A tryptophan on one of the target's helices is the landmark of this site: much of the binder's surface gathers around it. The target is an RNase NYN domain-containing protein from Paracoccaceae, and the binder is a nanobody, a single antibody domain that reaches its target mainly through three loops, CDR1 to CDR3. Nothing here has been measured: the complexes are predicted structures, and each effect on binding is judged from how well the predicted interface scores.

Target sequence: MLCILVALLRRRKGTRPEADRKPWILVDGSNVMHWQDSTPQLAAVQRVVDDLKARGFAPGVVFDANAGWKLSGKYLKESDFARMLALPQDQLLVVPKGTQADPWLLATARDFKARVVTNDRFRDWVADYPEISVPGFLIRGEIREGKVWLKTPDLAPDPETTKAVTA

Starting nanobody: QVQLQESGGGLVQAGGSLRLSCAASGSILSLFYVGWYRQAPGKQRELLASILNDGTTSYADSVKDRFTISRDNAKNTVYLQINSLKPEDTAVYYCNSIPRPRLARGSDYWGQGTQVTVSS

Predicted structure:
Amino acid sequence: MLCILVALLRRRKGTRPEADRKPWILVDGSNVMHWQDSTPQLAAVQRVVDDLKARGFAPGVVFDANAGWKLSGKYLKESDFARMLALPQDQLLVVPKGTQADPWLLATARDFKARVVTNDRFRDWVADYPEISVPGFLIRGEIREGKVWLKTPDLAPDPETTKAVTA
Amino acid sequence: QVQLQESGGGLVQAGGSLRLSCAASGSILSLFYVGWYRQAPGKQRELLASILNDGTTSYADSVKDRFTISRDNAKNTVYLQINSLKPEDTAVYYCNSIPRPRLARGSDYWGQGTQVTVSS
Repeated sequence: MLCILVALLRRRKGTRPEADRKPWILVDGSNVMHWQDSTPQLAAVQRVVDDLKARGFAPGVVFDANAGWKLSGKYLKESDFARMLALPQDQLLVVPKGTQADPWLLATARDFKARVVTNDRFRDWVADYPEISVPGFLIRGEIREGKVWLKTPDLAPDPETTKAVTA
Repeated sequence: QVQLQESGGGLVQAGGSLRLSCAASGSILSLFYVGWYRQAPGKQRELLASILNDGTTSYADSVKDRFTISRDNAKNTVYLQINSLKPEDTAVYYCNSIPRPRLARGSDYWGQGTQVTVSS
């Protein structure tokens, strides 16, 4: 009786087999878009997103309000970036115009329990977000000859999330 | 779905103060972002202040020293304290929210607004 009830409660809460859940990782889109040739390119973000998906993560990409302007000469919404990056719209966040982008990214990472791919150090935010100083929270990287190189060799999902790195 | 309802507006003399409230129908802890905006007739909606789910606040330069945003999670409410009011602060004041990432679409949740009128 109790085991059956617990199973029903887990089903009702939308808990799924681990194979259906991918851990979040956040991408600082406004930083990563500059990783290739030091010019704003959505292709740089796409390469990092593809690399993280291949590692078994669900990438969430955060852009500041001006990213679309820097990339294409017009303001872009989550739906625009979702189409361009071939991601579900609920994996995109464009920070509202007039707000500070760094706390939006850092608060989102805290809420998602996710690490952040970026070369930004967020020095001004360490007091509010001490996780910045935890090794492995900020995932640094670069793009060389169109290939993504992340500087955290242990970047991988929990083994129970079914995405074997060795495959 | 979250519904937002503003209150606390009204007529006030220049130099006065009001406290605006934004009440959420769902748990405000499920809201990642709450922003207070205003819109005067014929003007674009202007962001005044915002607060994130962890309490981090931001303010427009035009109101930084006069307005204070806060949240009370137990009451499911975000407040905007508006001090030293001037006739040019006359507008409809709106709260806006972006929910947790599952709903981080281009769609925001908006309240219906509360009128603030500042007499000279």

Residues are numbered sequentially along each chain. The landmark is target Trp104. In the starting model, binder Phe32, Tyr33, Leu52 and Ile98 all lie against it. Around this greasy patch are charges: binder Asp54 forms a salt bridge with target Arg110, and binder Arg100 forms one with target Asp111. Each candidate below carries one substitution and is compared with the parent sequence, meaning the best design so far.

## Trial 1: F32Q

Phe32 sits in CDR1 of the binder. What happens when F32Q swaps its aromatic ring for a polar amide?

The substitution is predicted to be strongly deleterious, so the parent sequence stays. Phe32 rests on target Trp104 and Ala107, whereas the model finds no reliable placement for Gln32. A likely reason is that a polar side chain is a poor partner for this greasy surface.

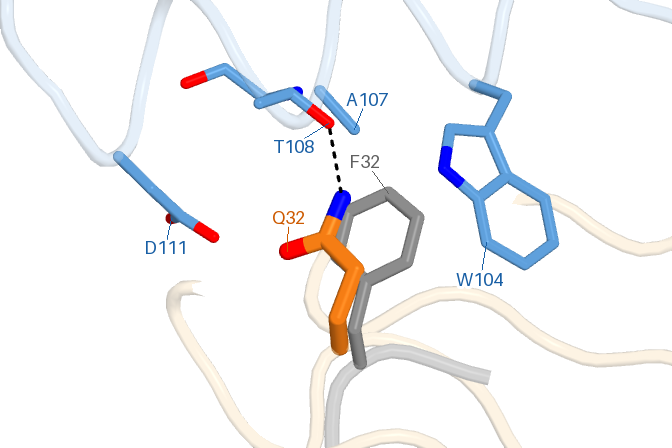
F32Q, with the old side chain in gray, the new one in orange and target residues Trp104, Ala107, Thr108 and Asp111 in blue. Only one of the repeated predictions is pictured each time, with dashes for its possible hydrogen bonds; the discussion ignores those that don't recur across predictions.

## Trial 2: F32T

Would a smaller side chain, with one methyl and one hydroxyl, serve at the same CDR1 position?

F32T is expected to reduce affinity, and the parent sequence is kept. The contacts of Phe32 with target Trp104 and Ala107 have no dependable replacement, because the pose of Thr32 is uncertain. Threonine probably offers too little nonpolar surface here.

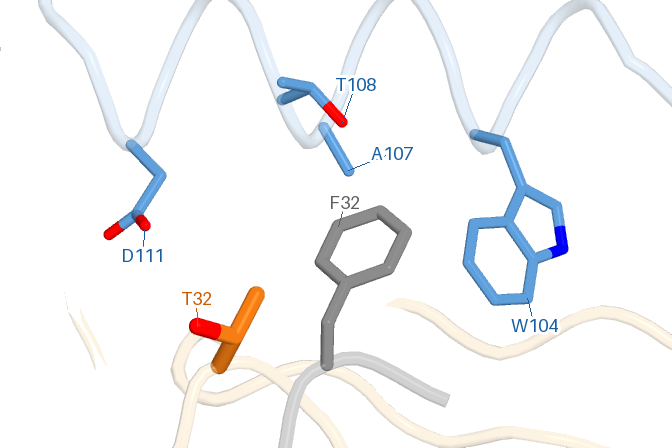
F32T, shown near target residues Trp104, Ala107, Thr108 and Asp111.

## Trial 3: F32Y

Tyrosine keeps the ring and adds a hydroxyl. Does F32Y behave like phenylalanine?

No: the modelled interface deteriorates badly, and the parent sequence remains. Phe32 touches target Trp104 and Ala107, but the prediction gives Tyr32 no trustworthy position. The added polar group may be unwelcome in nonpolar surroundings, though without a clear pose this stays tentative.

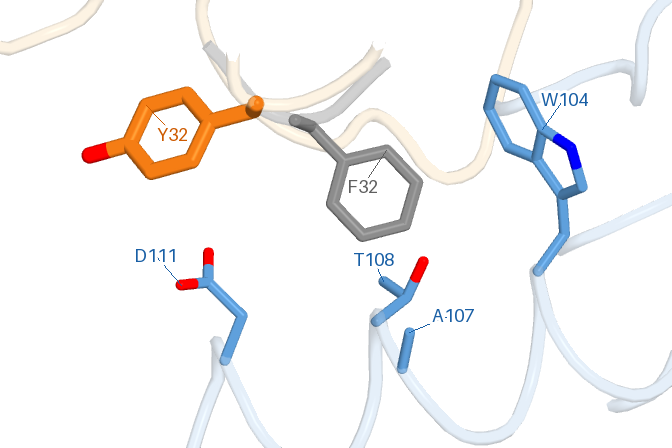
F32Y, with the candidate laid onto the parent pose, near target residues Trp104, Ala107, Thr108 and Asp111.

## Trial 4: D54T

Asp54, in CDR2, is negatively charged. What if D54T makes it neutral?

The substitution is predicted to be highly beneficial, and D54T becomes part of the parent sequence. Asp54 has a salt bridge with target Arg110, plus a hydrogen bond and packing with target Tyr129. Thr54 gives up the salt bridge but keeps the hydrogen bond, and packs against target Ala107, Arg110 and Tyr129. Elsewhere, binder Arg100 loses its salt bridge with target Asp111, while binder Pro101 comes to rest on that residue. Threonine's mix of methyl and hydroxyl plausibly suits this mixed surface better than a charge does.

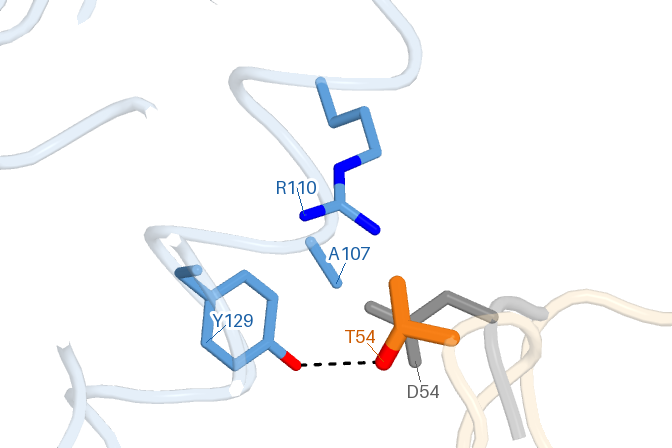
D54T, shown with target residues Ala107, Arg110 and Tyr129.

## Trial 5: F32I

Back in CDR1, can a branched, purely nonpolar side chain replace the ring?

F32I is predicted to be harmful, so the parent sequence is unchanged. Ile32 still touches target Trp104, but trades Ala107 for Thr108. Binder Arg100 regains its salt bridge with target Asp111, while Pro101 loses its contact there. Being nonpolar seems not to be enough; the flat aromatic ring may matter too.

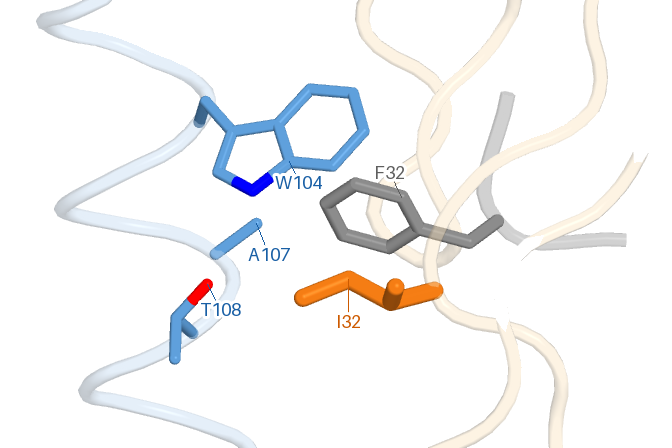
F32I, shown with target residues Trp104, Ala107 and Thr108.

## Trial 6: L52W

Leu52, in CDR2, lies against target Pro103 and Trp104. Is a much larger aromatic side chain an advantage?

L52W is expected to reduce affinity greatly, and the parent sequence holds. The model has no convincing arrangement for Trp52, so its contacts cannot be read. The simplest inference is that tryptophan is too bulky for the space leucine fills.

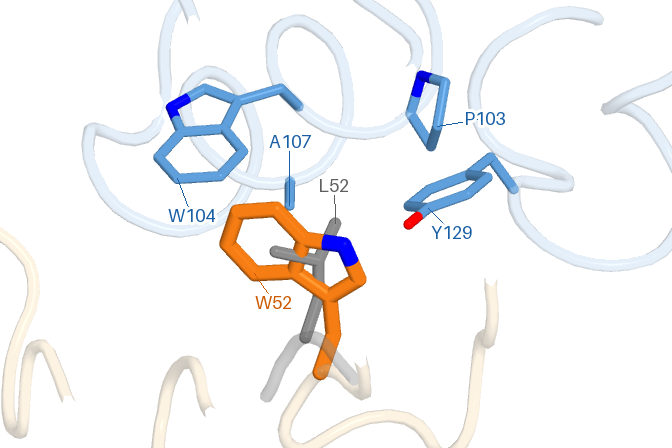
L52W, with the candidate laid onto the parent pose, near target residues Pro103, Trp104, Ala107 and Tyr129.

## Trial 7: S58R

Ser58 is at the edge of the CDR2 contact. Does S58R profit from a long, charged side chain?

The modelled interface deteriorates sharply, and the substitution is dropped. Ser58 only grazes target Gly98 and Gln100; Arg58 packs against Gln100 and hydrogen-bonds to it. Yet the whole pose shifts: binder Thr54 loses its packing on target Ala107 and Tyr129, and Thr56 loses Pro103. The larger side chain probably gains a local contact at the expense of better ones.

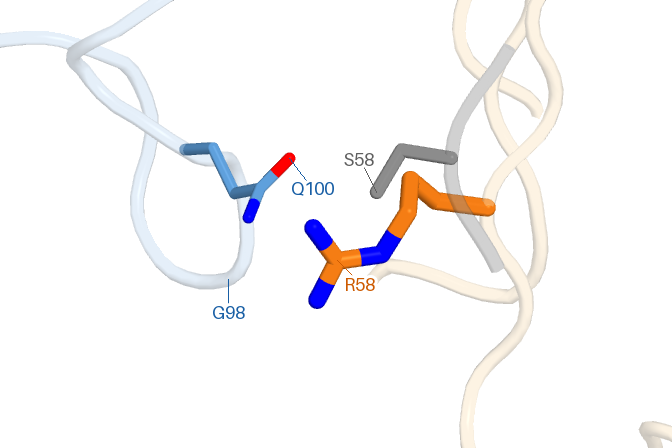
S58R, shown with target residues Gly98 and Gln100.

## Trial 8: S50T

What does one extra methyl do at position 50, also in CDR2?

S50T is predicted to be neutral, and the parent sequence is retained. Both serine and threonine make only slight contact with target Thr99. Framework residue Leu47 of the binder loses its packing on Thr99, with no clear effect on the outcome. A side chain so lightly engaged probably has little influence.

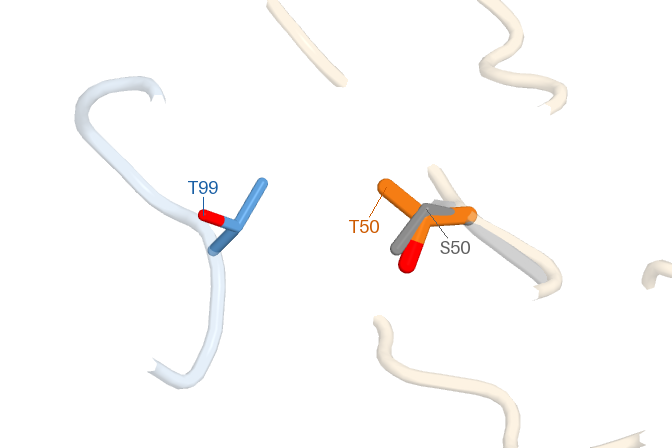
S50T, shown with target residue Thr99.

## Trial 9: T54S

Thr54 is now in the parent sequence. Does T54S, which keeps the hydroxyl but removes the methyl, do as well?

The substitution is predicted to be deleterious, and threonine stays. Ser54 preserves the hydrogen bond to target Tyr129 but loses the packing on Ala107, Arg110 and Tyr129. Binder Tyr33 gains a contact with target Pro96, and Leu47 loses one with Thr99. The methyl group therefore appears to contribute, not just the hydroxyl.

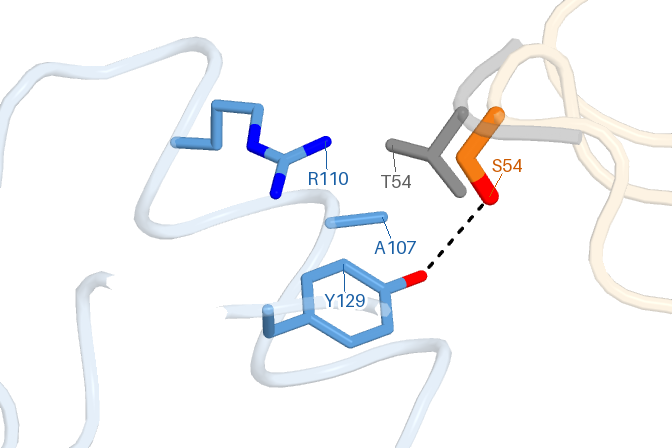
T54S, shown with target residues Ala107, Arg110 and Tyr129.

## Trial 10: T56F

Thr56, in CDR2, both packs and hydrogen-bonds. Can a large aromatic ring take over?

T56F is predicted to be very harmful, so the parent sequence continues. Phe56 still packs on target Pro103 and Trp125, but the hydrogen bond to Tyr129 is gone. Binder Leu47 also loses its contacts with target Gly98 and Thr99. Phenylalanine has no side-chain group that can hydrogen-bond, which may be part of the cost.

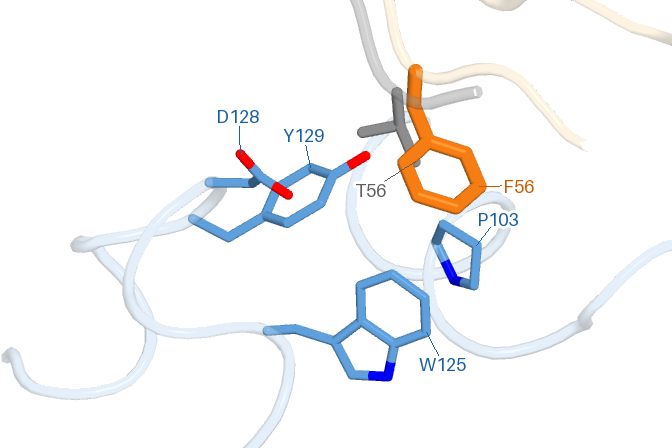
T56F, shown with target residues Pro103, Trp125, Asp128 and Tyr129.

## Trial 11: T56G

And if the side chain at position 56 is removed altogether?

The modelled interface again deteriorates markedly, and T56G is not adopted. Gly56 has no lasting contact with the target, so the packing on Pro103 and Trp125 and the hydrogen bond to Tyr129 all vanish. Binder Thr54 also loses Ala107. Two polar gains, Ser58 bonding to the backbone of target Gly98 and Arg100 bridging to Asp111, do not appear to compensate.

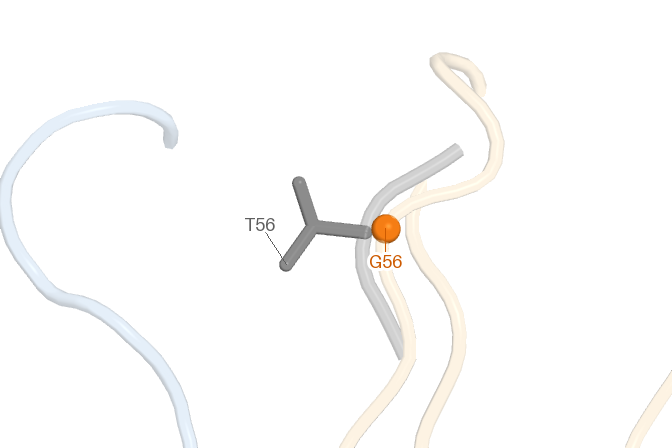
T56G, with the parent binder laid onto the candidate's pose and no target residue close enough to be drawn.

## Trial 12: R102I

Arg102 is a charged residue in CDR3. What if R102I makes it nonpolar?

The substitution is predicted to be beneficial, and it joins the parent sequence. Arg102 merely skims target Asp90 and Leu93; Ile102 packs on Trp24, Gln91, Leu93 and Phe112. The pose shifts, and some contacts of binder Leu47, Pro101 and Leu103 are lost. A nonpolar side chain plausibly fits better among these largely greasy neighbors.

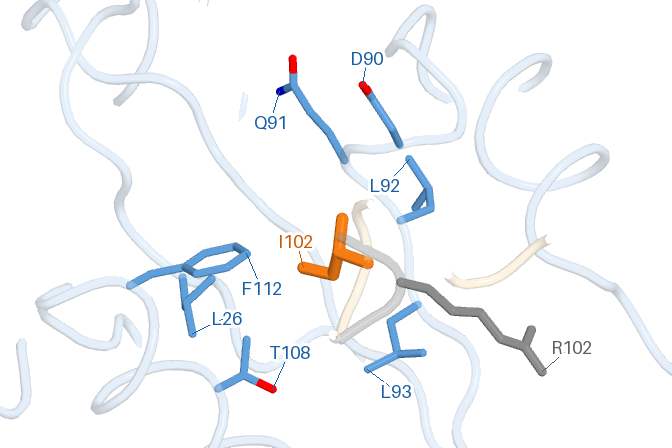
R102I, shown with target residues Leu26, Asp90, Gln91, Leu92, Leu93, Thr108 and Phe112.

## Trial 13: F32L

With the CDR3 contacts rearranged, does leucine now work at position 32?

F32L is expected to reduce affinity strongly, and Phe32 remains. Leu32 keeps target Trp104 and Ala107 but loses Thr108. In CDR3, Arg100 gains packing on target Asp111, and Leu103 replaces Pro101 in touching Thr108. As the main contacts survive, the loss of the aromatic ring is a reasonable but unproven explanation.

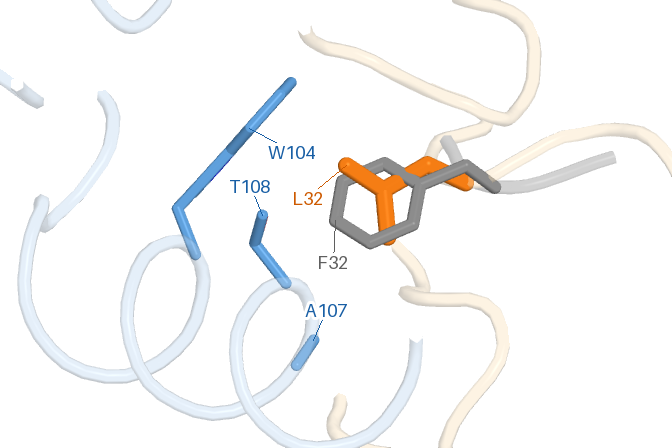
F32L, shown with target residues Trp104, Ala107 and Thr108.

## Trial 14: L103F

Leu103, in CDR3, touches target Trp24 and Phe112. Does an aromatic ring do more there?

L103F is predicted to be greatly helpful and enters the parent sequence. Phe103 keeps both contacts and adds Leu26, Pro59, Gly60 and Gln91, while its backbone hydrogen-bonds with that of target Asp90. Nearby, binder Arg100 gains packing on Phe112, and Pro101 on Trp104. The larger nonpolar ring probably covers more of this surface.

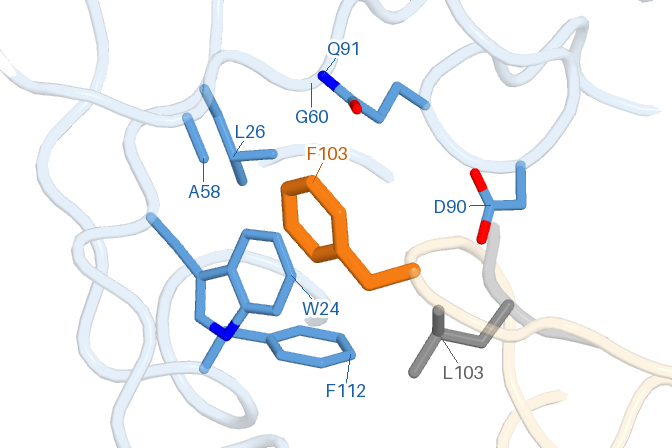
L103F, shown with target residues Trp24, Leu26, Ala58, Gly60, Asp90, Gln91 and Phe112.

## Trial 15: L52V

A much larger side chain has been tried at position 52. What about a slightly smaller one?

L52V is predicted to be severely deleterious, and leucine stays. Val52 keeps target Trp104 and gains Ala107 but loses Pro103. Valine's shorter side chain may fill the space less well, though one exchanged contact hardly accounts for so large a drop.

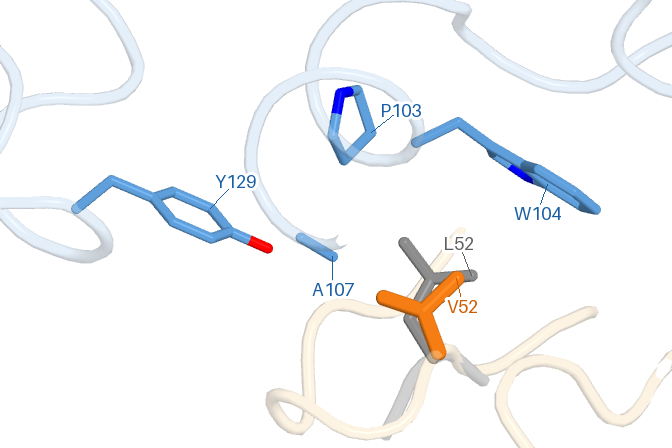
L52V, shown with target residues Pro103, Trp104, Ala107 and Tyr129.

## Trial 16: P101V

Pro101 is in the middle of CDR3. Can valine, also nonpolar, stand in for it?

The modelled interface deteriorates heavily, and the parent sequence is kept. Pro101 packs on target Trp104, Thr108 and Phe112; Val101 holds no steady contact. Binder Ile102 loses Gly60 and Gln91, and Arg100 exchanges packing on Phe112 for a salt bridge with Asp111. Proline's rigidity may help to shape the loop, since polarity alone cannot explain the difference.

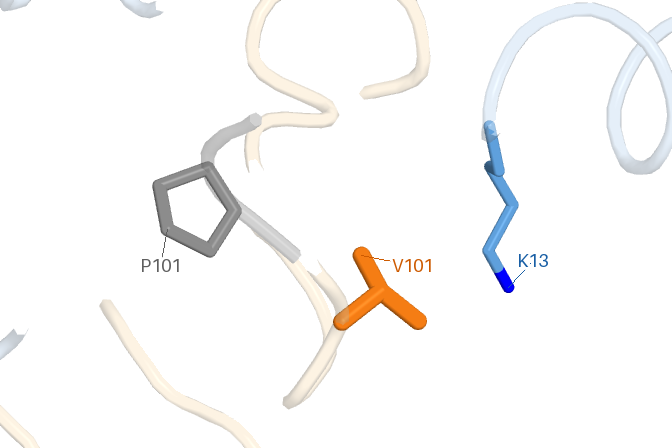
P101V, with the parent binder laid onto the candidate's pose, near target residue Lys13.

## Trial 17: F32D

What if position 32 carries a negative charge?

F32D is predicted to be extremely harmful and is not carried forward. Phe32 packs on target Trp104, Ala107 and Thr108, whereas Asp32 is left close to target Asp111, which has the same charge. In CDR3, some packing by Pro101 and Phe103 disappears, as does the hydrogen bond from the backbone of Ala104 to target Asp90. Repulsion and lost nonpolar contact both plausibly contribute.

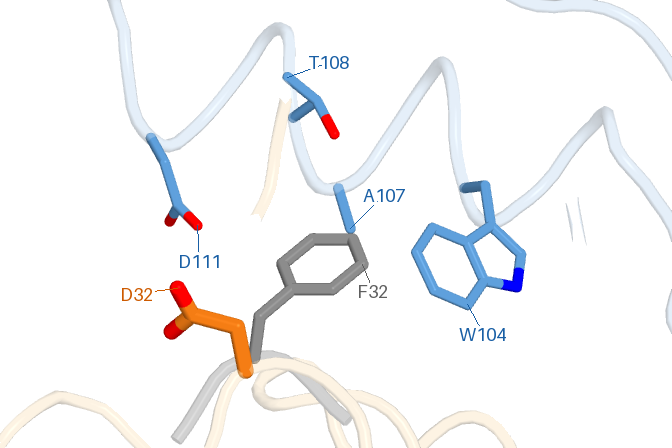
F32D, shown with target residues Trp104, Ala107, Thr108 and Asp111.

## What does this target want?

The best design overall is the parent sequence as it stands after L103F, combining D54T, R102I and L103F. Its modelled interface is confident and far better than that of the start.

Final nanobody: QVQLQESGGGLVQAGGSLRLSCAASGSILSLFYVGWYRQAPGKQRELLASILNTGTTSYADSVKDRFTISRDNAKNTVYLQINSLKPEDTAVYYCNSIPRPIFARGSDYWGQGTQVTVSS

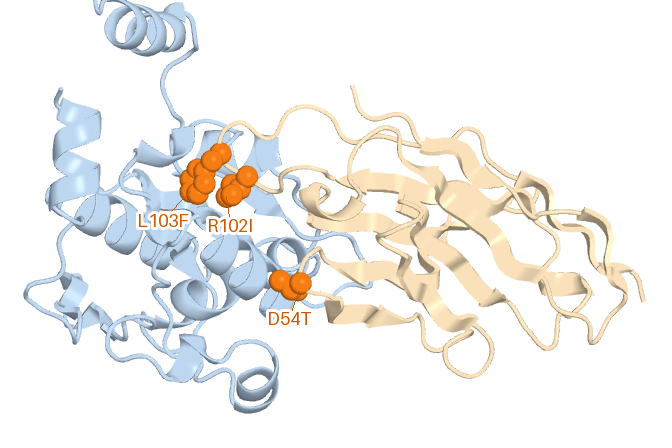
The whole final complex, with the target in pale blue, the binder in pale orange and the side chains that differ from the start as orange spheres.

The predictions favor a nonpolar core around target Trp104. At position 32 they favor phenylalanine over every alternative tried, whether polar, charged, aliphatic or tyrosine. Position 52 favors leucine, with both tryptophan and valine faring far worse. Proline is preferred to valine at 101.

CDR3 extends this core toward target Trp24 and Phe112. There, isoleucine is favored over arginine at 102, and phenylalanine over leucine at 103, though each rests on a single comparison.

CDR2 calls for side chains that can both pack and hydrogen-bond. Threonine is favored at 54 over aspartate and serine, and at 56 over phenylalanine and glycine; both threonines reach target Tyr129. Position 50 seems tolerant of a small change, while arginine at 58 is best avoided.

Finally, a salt bridge is not a dependable sign of a better design here. The one between binder Arg100 and target Asp111 is lost in the favored D54T and returns in the disfavored F32I, T56G and P101V. The predictions reward a close nonpolar fit, supported by a few well-placed hydrogen bonds, over added charge or sheer bulk.